Design review of a nanobody against a Bacteroidales PIN domain protein

The starting design is a nanobody (VHH) that has no reliably predicted position on its target, a PIN domain-containing protein from Bacteroidales.

Starting design: EVKLVESGGGLVQPGGSLRLSCAASGRTSSIIAMGWYRQTPGKQRDLVAGINPEDFTKYGDSVKGRFTISRDNTKNTVYLQMNSLKPEDTAVYYCAARRIVYRGLERILYWGQGTQVTVSS

Target: MKVYLDTNILIDFVCKRVPFYEGAKRLFALGSIGQFDLVTSSLSIVNTIYIGRKYELPIVKQRIKSILSFVTVCDLQADVVIKSLDSDWKDYEDSVQSMTALKTFADCIVTRNKKDFRKSVIPVYTIDELMSLM

Co-folded model of the target and the binder:
């Protein structure tokens, strides 16, 4: 099952943000053993680094590198950016993430803010919801 | 349930073209992807092409650049335009549709009955 990770899930894990870190840790652990096919976008990596400046950035970068062995990073393509301009989403960046998830044929999006993805055409789960369906 | 009906297969010479069609009926509003797979005897079904509700497409490596997947305005019928056909393209072609049940992460994959494509001199 291919799971697209919202940027905030990455940040929660690599920056160890309480109380969300423990859920994210469990999700990445399952990804590391192949239970989920975890994907995200290059946009999400850039934004995670930007937020990581509030933490020990070399450690944040090291954690990002460690998960890249099993997390697929999708390119941010021009067609996705352009197609997202036609969307009526409140947050343009979230529409870009949704379109990236669609372009990669992801089965779902995982986020802690389902309301931000309410216009998604594929299922949106919190980590707890995803785990309860297993 | 979702029912898939394929048409358009047949016999064609190398270098020729065919256009396959697949009409979906039933619970089509919950379909998140449609596409084509092909199977030769003794082998598993291989992905040929896929399309999603936002018209993003994907292709198997062996058909990229020769085949084009598309769909009609209602999104219930998908087409596979197959150009520059080779003897290696000879197979049974199956339409497939994927539904995702929101409560479960269960992926329900529906198959058509298949249509034969034969490429030979």
């Amino acid at each position: 099952m291919k799971v697209y990770l919202d940027t905030n899930i990455l940040i929660d894990f690599v920056c160890k943000r309480v109380p969300f870190y423990e859920g994210a840790k469990r999700l990445f652990a399952l990804g590391s053993i192949g239970q989920f096919d975890l994907v995200t976008s290059s946009l999400s990596i850039v934004n995670t680094i930007y937020i990581g400046r509030k933490y020990e950035l070399p450690i944040v970068k090291q954690r990002i590198k460690s998960i890249l062995s099993f997390v697929t990073v999708c390119d941010l393509q021009a067609d996705v950016v352009i197609k997202s301009l036609d969307s009526d989403w409140k947050d343009y960046e979230d529409s870009v993430q949704s379109m990236t998830a669609l372009k990669t044929f992801a089965d779902c999006i995982v986020t802690r803010n389902k309301k931000d993805f309410r216009k998604s055409v594929i299922p949106v789960y919190t980590i707890d919801e995803l785990m309860s369906l297993m | 349930e979702v029912k898939l009906v394929e048409s358009g297969g047949g016999l064609v010479q190398p270098g020729g073209s065919l256009r396959l069609s697949c009409a979906a009926s039933g619970r089509t509003s919950s379909i998140i992807a449609m596409g084509w797979y092909r199977q030769t005897p003794g082998k598993q079904r291989d992905l040929v092409a896929g399309i999603n509700p936002e018209d993003f497409t994907k292709y198997g490596d062996s058909v990229k650049g020769r085949f084009t997947i598309s769909r009609d305005n209602t999104k219930n019928t998908v087409y596979l335009q197959m150009n520059s056909l080779k003897p290696e393209d000879t197979a049974v072609y199956y339409c497939a549709a994927r539904r995702i049940v929101y409560r479960g992460l269960e992926r329900i994959l529906y198959w058509g009955q298949g249509t034969q494509v034969t490429v030979s001199s």

Every structure here, and every gain, loss or lack of change in binding, is computed rather than measured. Residues are numbered sequentially along each chain, not by an antibody scheme. All mutations are in the nanobody, and each design is built on and compared with the baseline, the best design so far.

1. Mutating glycine 104 to valine and arginine 107 to methionine, both in CDR3, is predicted to diminish binding. The loop becomes more hydrophobic, but neither design is placed reliably enough for contacts to explain the result. The start remains the baseline.

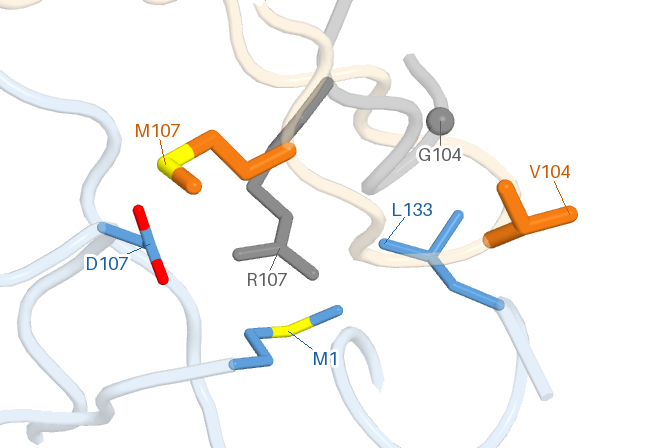
Glycine 104 to valine and arginine 107 to methionine, with old side chains gray, new ones orange, and target Met1, Asp107 and Leu133 blue. Throughout, dashed lines are the polar contacts of just the one model drawn; the discussion ignores those that don't recur across predictions.

2. Arginine 107 to glutamate, on its own, is expected to give a weaker binder. The pose stays uncertain and the mutation is dropped. Both designs lacking Arg107 fare worse, which hints that its positive charge is useful.

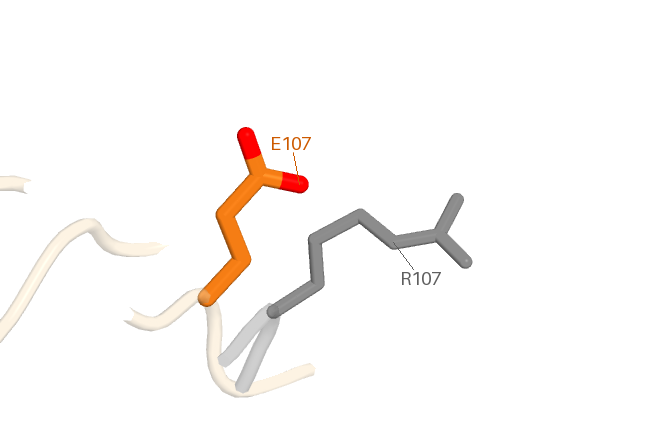
Arginine 107 to glutamate, with the old binder laid onto the new pose and no target residue near enough to draw.

3. With asparagine 52 to glutamate in CDR2 and arginine 98 to leucine in CDR3, predicted binding diminishes. Both make the nanobody more negative, but there is no dependable interface to show whether that matters. Neither is kept.

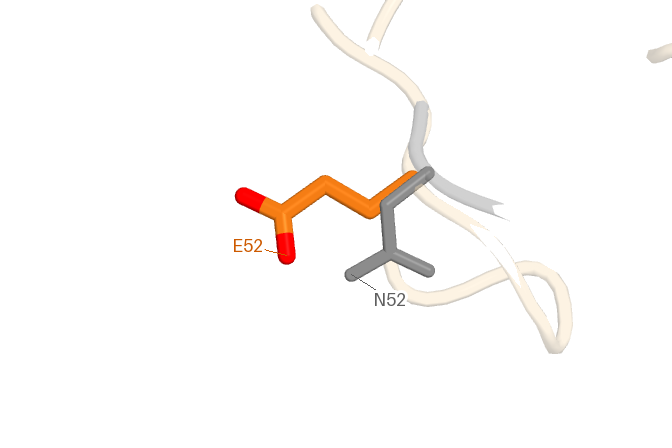
Asparagine 52 to glutamate, with the old binder overlaid on the new pose and no target residue in drawing range.

4. Phenylalanine 56 to methionine in CDR2 and tyrosine 102 to asparagine in CDR3 are expected to make a weaker binder. Two aromatic rings go at once and the pose remains unresolved, so the cause is unclear. The baseline keeps both rings.

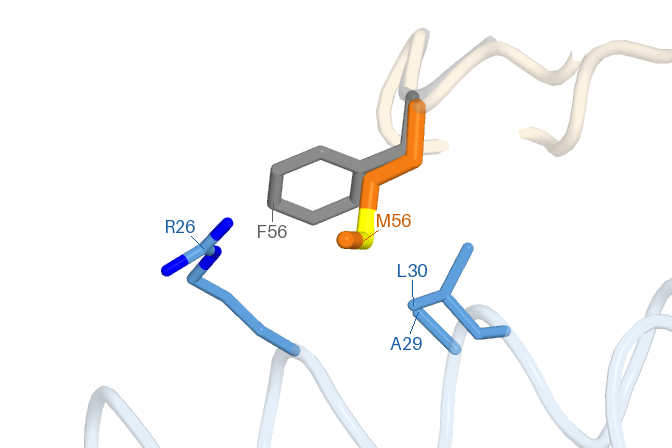
Phenylalanine 56 to methionine near target Arg26, Ala29 and Leu30, with the old binder laid onto the new pose.

5. Changing lysine 58 to methionine in CDR2 and arginine 103 to glutamate in CDR3 is predicted to diminish binding. One positive charge is removed and another reversed, with no trustworthy contacts to interpret. The pair is set aside.

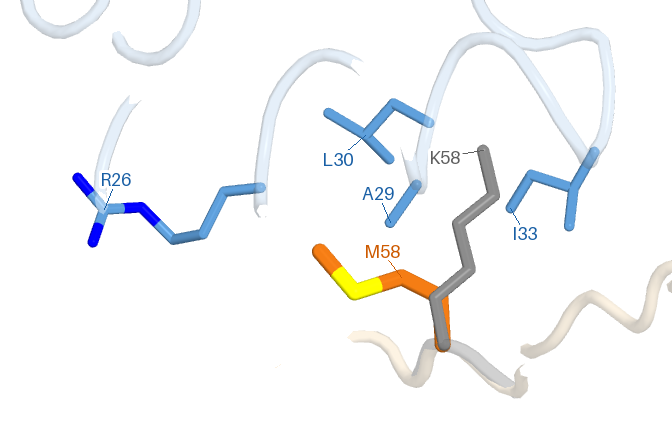
Lysine 58 to methionine near target Arg26, Ala29, Leu30 and Ile33, with the old binder overlaid on the new pose.

6. A design carrying isoleucine 51 to proline in CDR2 and glycine 104 to glutamate in CDR3 is expected to be a weaker binder. Both mutations restrict the backbone, though the uncertain pose leaves any explanation speculative. The baseline stands.

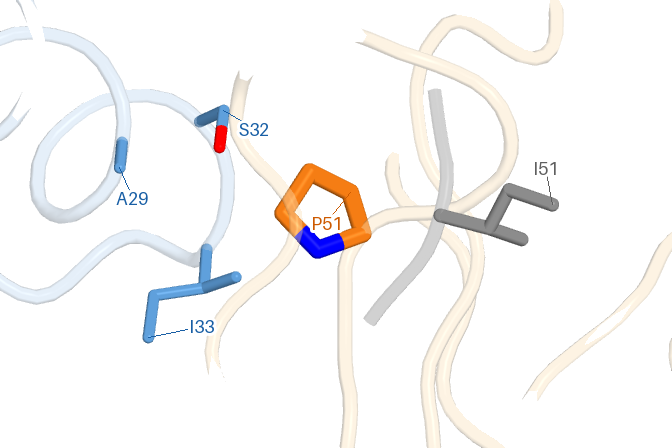
Isoleucine 51 to proline near target Ala29, Ser32 and Ile33, with the old binder laid onto the new pose.

7. In CDR2, isoleucine 51 to valine and glutamate 54 to aspartate are predicted to diminish binding. Each trims a carbon while preserving the side chain's character. No settled pose accounts for the decline, and neither is retained.

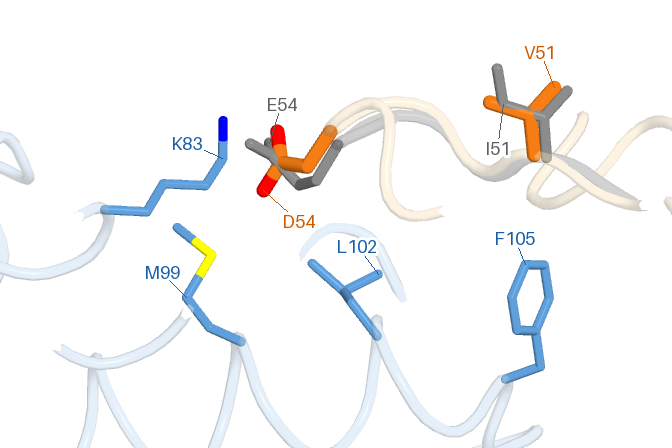
Isoleucine 51 to valine and glutamate 54 to aspartate, with target Lys83, Met99, Leu102 and Phe105.

8. In CDR3, arginine 103 to glycine and glycine 104 to methionine are predicted to boost binding greatly. The nanobody now takes a defined position, with the Gly103 backbone hydrogen-bonded to target Tyr125 and Met104 just grazing the same residue. Glycine may let the loop bend close enough to make that bond, but neither mutation is tested alone. This design becomes the baseline.

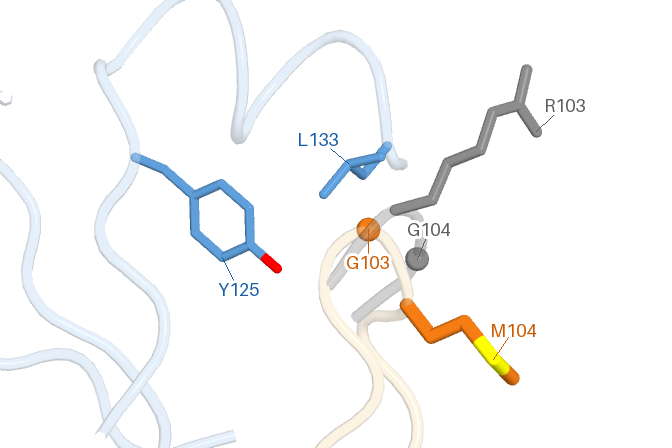
Arginine 103 to glycine and glycine 104 to methionine, with target Tyr125 and Leu133.

9. Phenylalanine 56 to glycine in CDR2, with arginine 98 to lysine in CDR3, is expected to give a far weaker binder. In the baseline, Phe56 nestles against target Val80, Lys83, Met99, Leu102 and Lys103, while Arg98 forms a salt bridge with target Asp107. The mutant has no reliable pose and is discarded. Removing the ring from a patch of hydrophobic side chains and lysine stems is a plausible cause, although Lys98 may contribute.

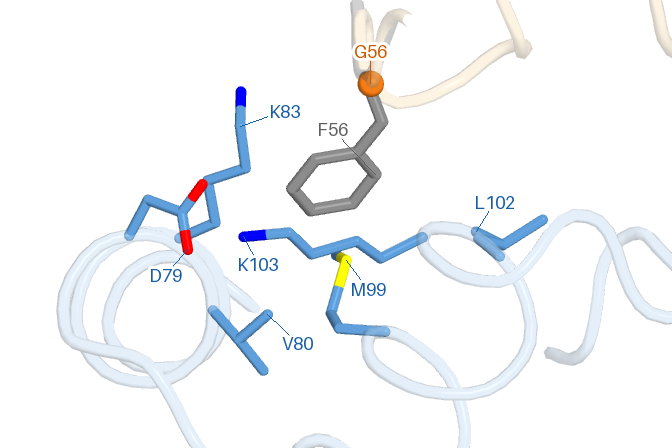
Phenylalanine 56 to glycine, laid onto the earlier pose, with target Asp79, Val80, Lys83, Met99, Leu102 and Lys103.

10. Valine 101 to proline in CDR3 leaves predicted binding about the same. Val101 makes no consistent contact and Pro101 only brushes target Tyr125, suggesting that this side chain contributes little to the interface. The baseline keeps valine.

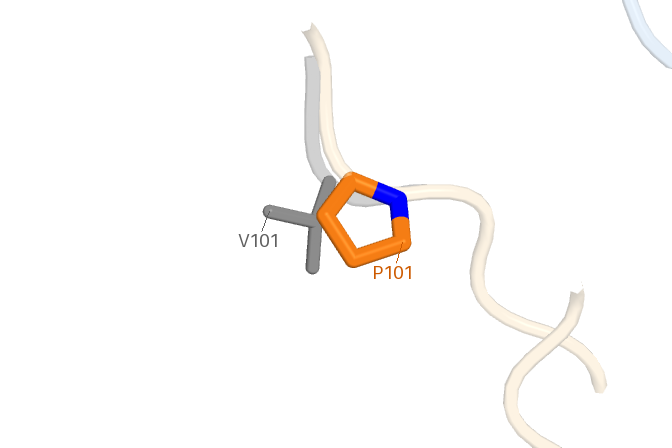
Valine 101 to proline, with no target residue close enough to draw.

11. Shortening isoleucine 100 to valine in CDR3 is predicted to boost binding. Either side chain rests on target Pro123, and the differences appear nearby. Binder Tyr102 leaves Pro123 and gains a hydrogen bond to target Glu129, while binder Leu105 gains contact with target Leu130. The smaller residue seems to let the loop settle more favorably, and Val100 joins the baseline.

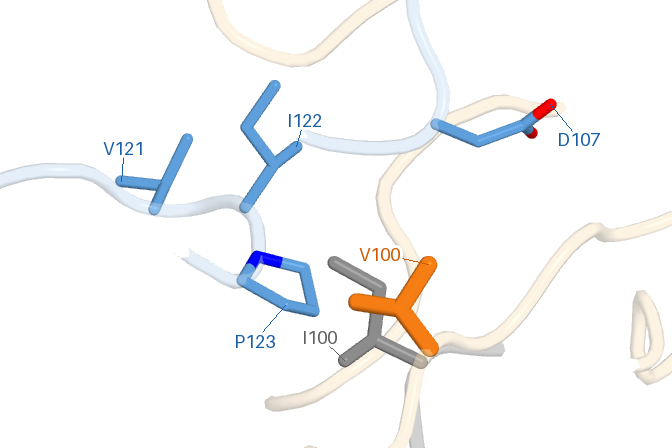
Isoleucine 100 to valine, with target Asp107, Val121, Ile122 and Pro123.

12. With tyrosine 102 to arginine in CDR3, the nanobody is expected to be a weaker binder. Tyr102 hydrogen-bonds to target Lys114 and Glu129 and lies against target Tyr125. Arginine holds no steady contact, and binder Leu105 also loses target Leu130. A hydroxyl can both donate and accept hydrogen bonds, which probably suits this mixed-charge site better than another positive charge. Tyrosine stays.

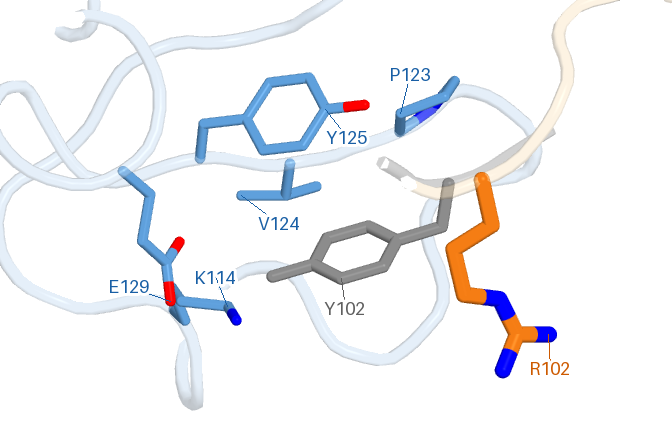
Tyrosine 102 to arginine, with target Lys114, Pro123, Val124, Tyr125 and Glu129.

13. Isoleucine 32 to tyrosine in CDR1 and arginine 98 to lysine in CDR3 are together predicted to diminish binding. Tyr32 still meets target Ile122, and Lys98 keeps the salt bridge to target Asp107 but lacks arginine's hydrogen bond to the backbone of target Phe105. Binder Tyr102 also loses its hold on target Lys114, Tyr125 and Glu129. Either mutation could be displacing CDR3, and neither is carried forward.

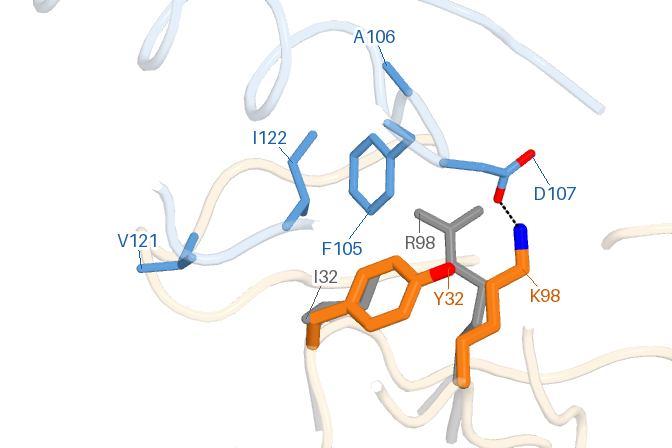
Isoleucine 32 to tyrosine and arginine 98 to lysine, with target Phe105, Ala106, Asp107, Val121 and Ile122.

14. Proline 53 to valine and glutamate 54 to alanine, both in CDR2, are expected to make a stronger binder. Val53 lightly touches target Val121, whereas proline has no stable contact. Ala54 preserves the backbone hydrogen bond to target Lys83 and packs against target Leu102 in place of Met99. The gain comes even though binder Arg98 loses its bond to the target Phe105 backbone. A freer backbone or less charge beside a hydrophobic patch could explain it, and both mutations enter the baseline.

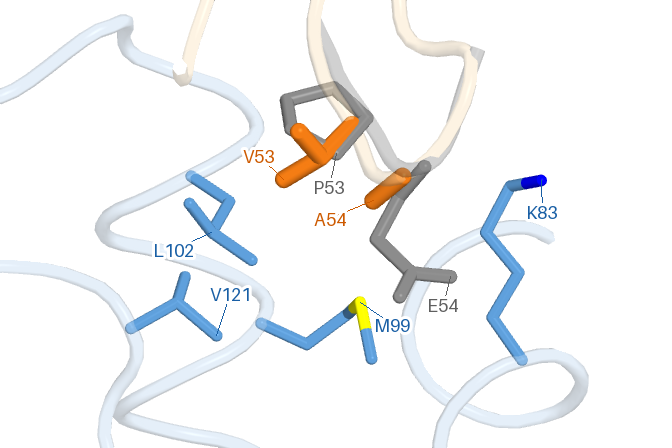
Proline 53 to valine and glutamate 54 to alanine, with target Lys83, Met99, Leu102 and Val121.

15. Combining arginine 98 to lysine with tyrosine 102 to arginine in CDR3 is predicted to diminish binding. Lys98 retains the salt bridge to target Asp107 but no longer packs against it. Arg102 forfeits the hydrogen bonds to target Lys114 and Glu129 and only skims target Tyr125. Design 12 suggests that Arg102 could suffice for the decline, leaving the effect of Lys98 uncertain. Both are dropped.

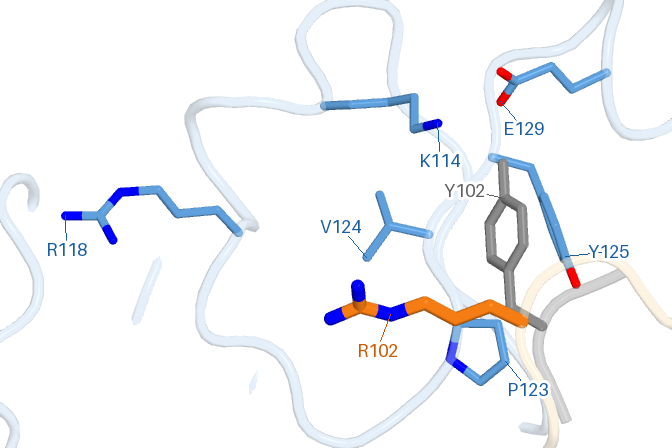
Tyrosine 102 to arginine, with target Lys114, Arg118, Pro123, Val124, Tyr125 and Glu129.

16. Asparagine 52 to tryptophan in CDR2 and leucine 105 to glutamate in CDR3 are expected to yield a much weaker binder. In the baseline, Asn52 hydrogen-bonds to the backbone of target Leu102 and rests on target Phe105, while binder Leu105 sits among target Met1, Tyr125, Leu130, Leu133 and Met134. The mutant can no longer be placed with confidence. Tryptophan may crowd the first site, and burying a charge at the second is probably costly, but the effects cannot be separated. The baseline is unchanged.

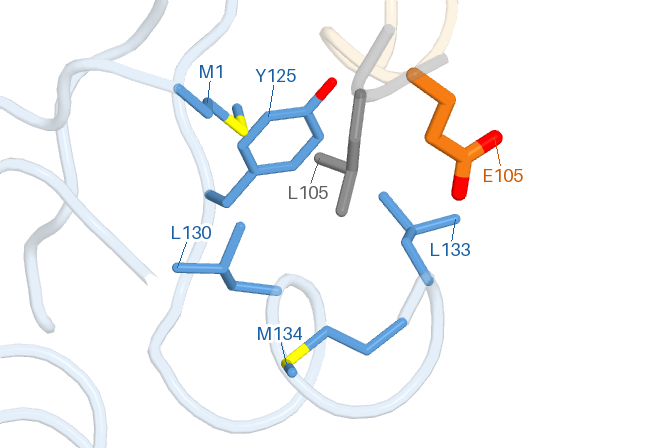
Leucine 105 to glutamate, laid onto the earlier pose, with target Met1, Tyr125, Leu130, Leu133 and Met134.

17. Tyrosine 102 to tryptophan in CDR3 is predicted to make little difference to binding. Tryptophan trades tyrosine's contacts with target Lys114, Tyr125 and Glu129 for packing against target Ile122, Pro123 and Val124. The larger ring apparently makes up for the lost hydrogen bonds, which arginine does not. The baseline retains tyrosine.

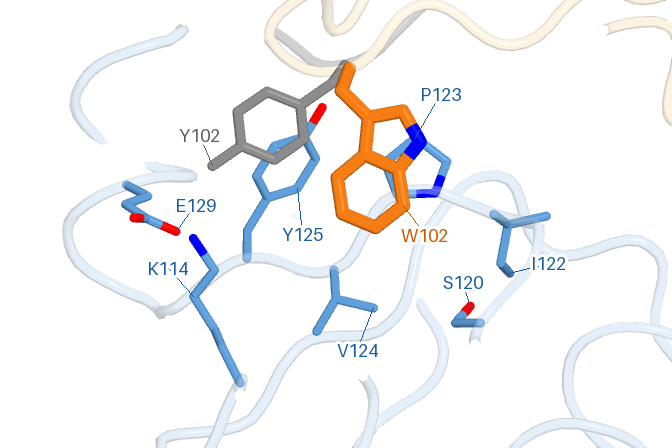
Tyrosine 102 to tryptophan, with target Lys114, Ser120, Ile122, Pro123, Val124, Tyr125 and Glu129.

The best overall is design 14, which carries proline 53 to valine, glutamate 54 to alanine, isoleucine 100 to valine, arginine 103 to glycine and glycine 104 to methionine. Its interface is confidently modelled, and it is expected to be a far stronger binder than the start.

Final design: EVKLVESGGGLVQPGGSLRLSCAASGRTSSIIAMGWYRQTPGKQRDLVAGINVADFTKYGDSVKGRFTISRDNTKNTVYLQMNSLKPEDTAVYYCAARRVVYGMLERILYWGQGTQVTVSS

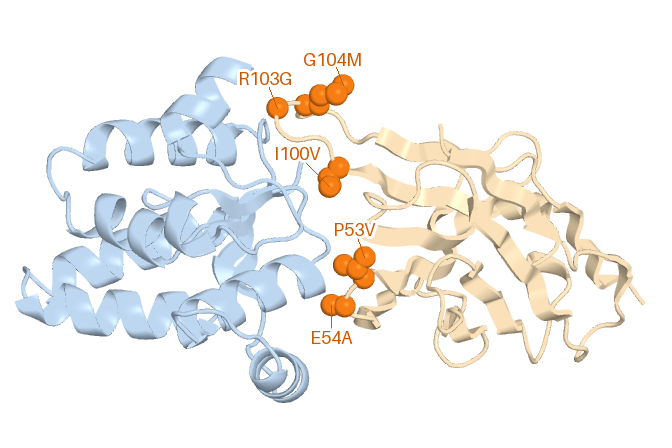
The final complex, with the target pale blue, the binder pale orange and side chains that differ from the start as orange spheres.

Against this target, the predictions favor two hydrophobic anchors: binder Phe56 on the patch around target Val80, Met99 and Leu102, and binder Leu105 on the patch around target Leu130, Leu133 and Met134. Binder Ala33, Asn52 and Lys58 cover target Phe105, and the positive charges of binder Arg98 and Arg107 pair with target Asp107. Support for these roles comes mostly from modelled contacts and paired mutations.

In CDR3, the predictions prefer valine to isoleucine at 100, an aromatic ring at 102, and the Gly103 and Met104 pair, with the glycine backbone reaching target Tyr125. In CDR2, they prefer the small, nonpolar Val53 and Ala54 together. They argue against arginine at binder position 102 and, with less structural evidence, glutamate at 107. The largest predicted losses come from designs that strip the ring from binder position 56, or that combine bulk at 52 with a charge at 105, so those mutations are best avoided even though none is isolated.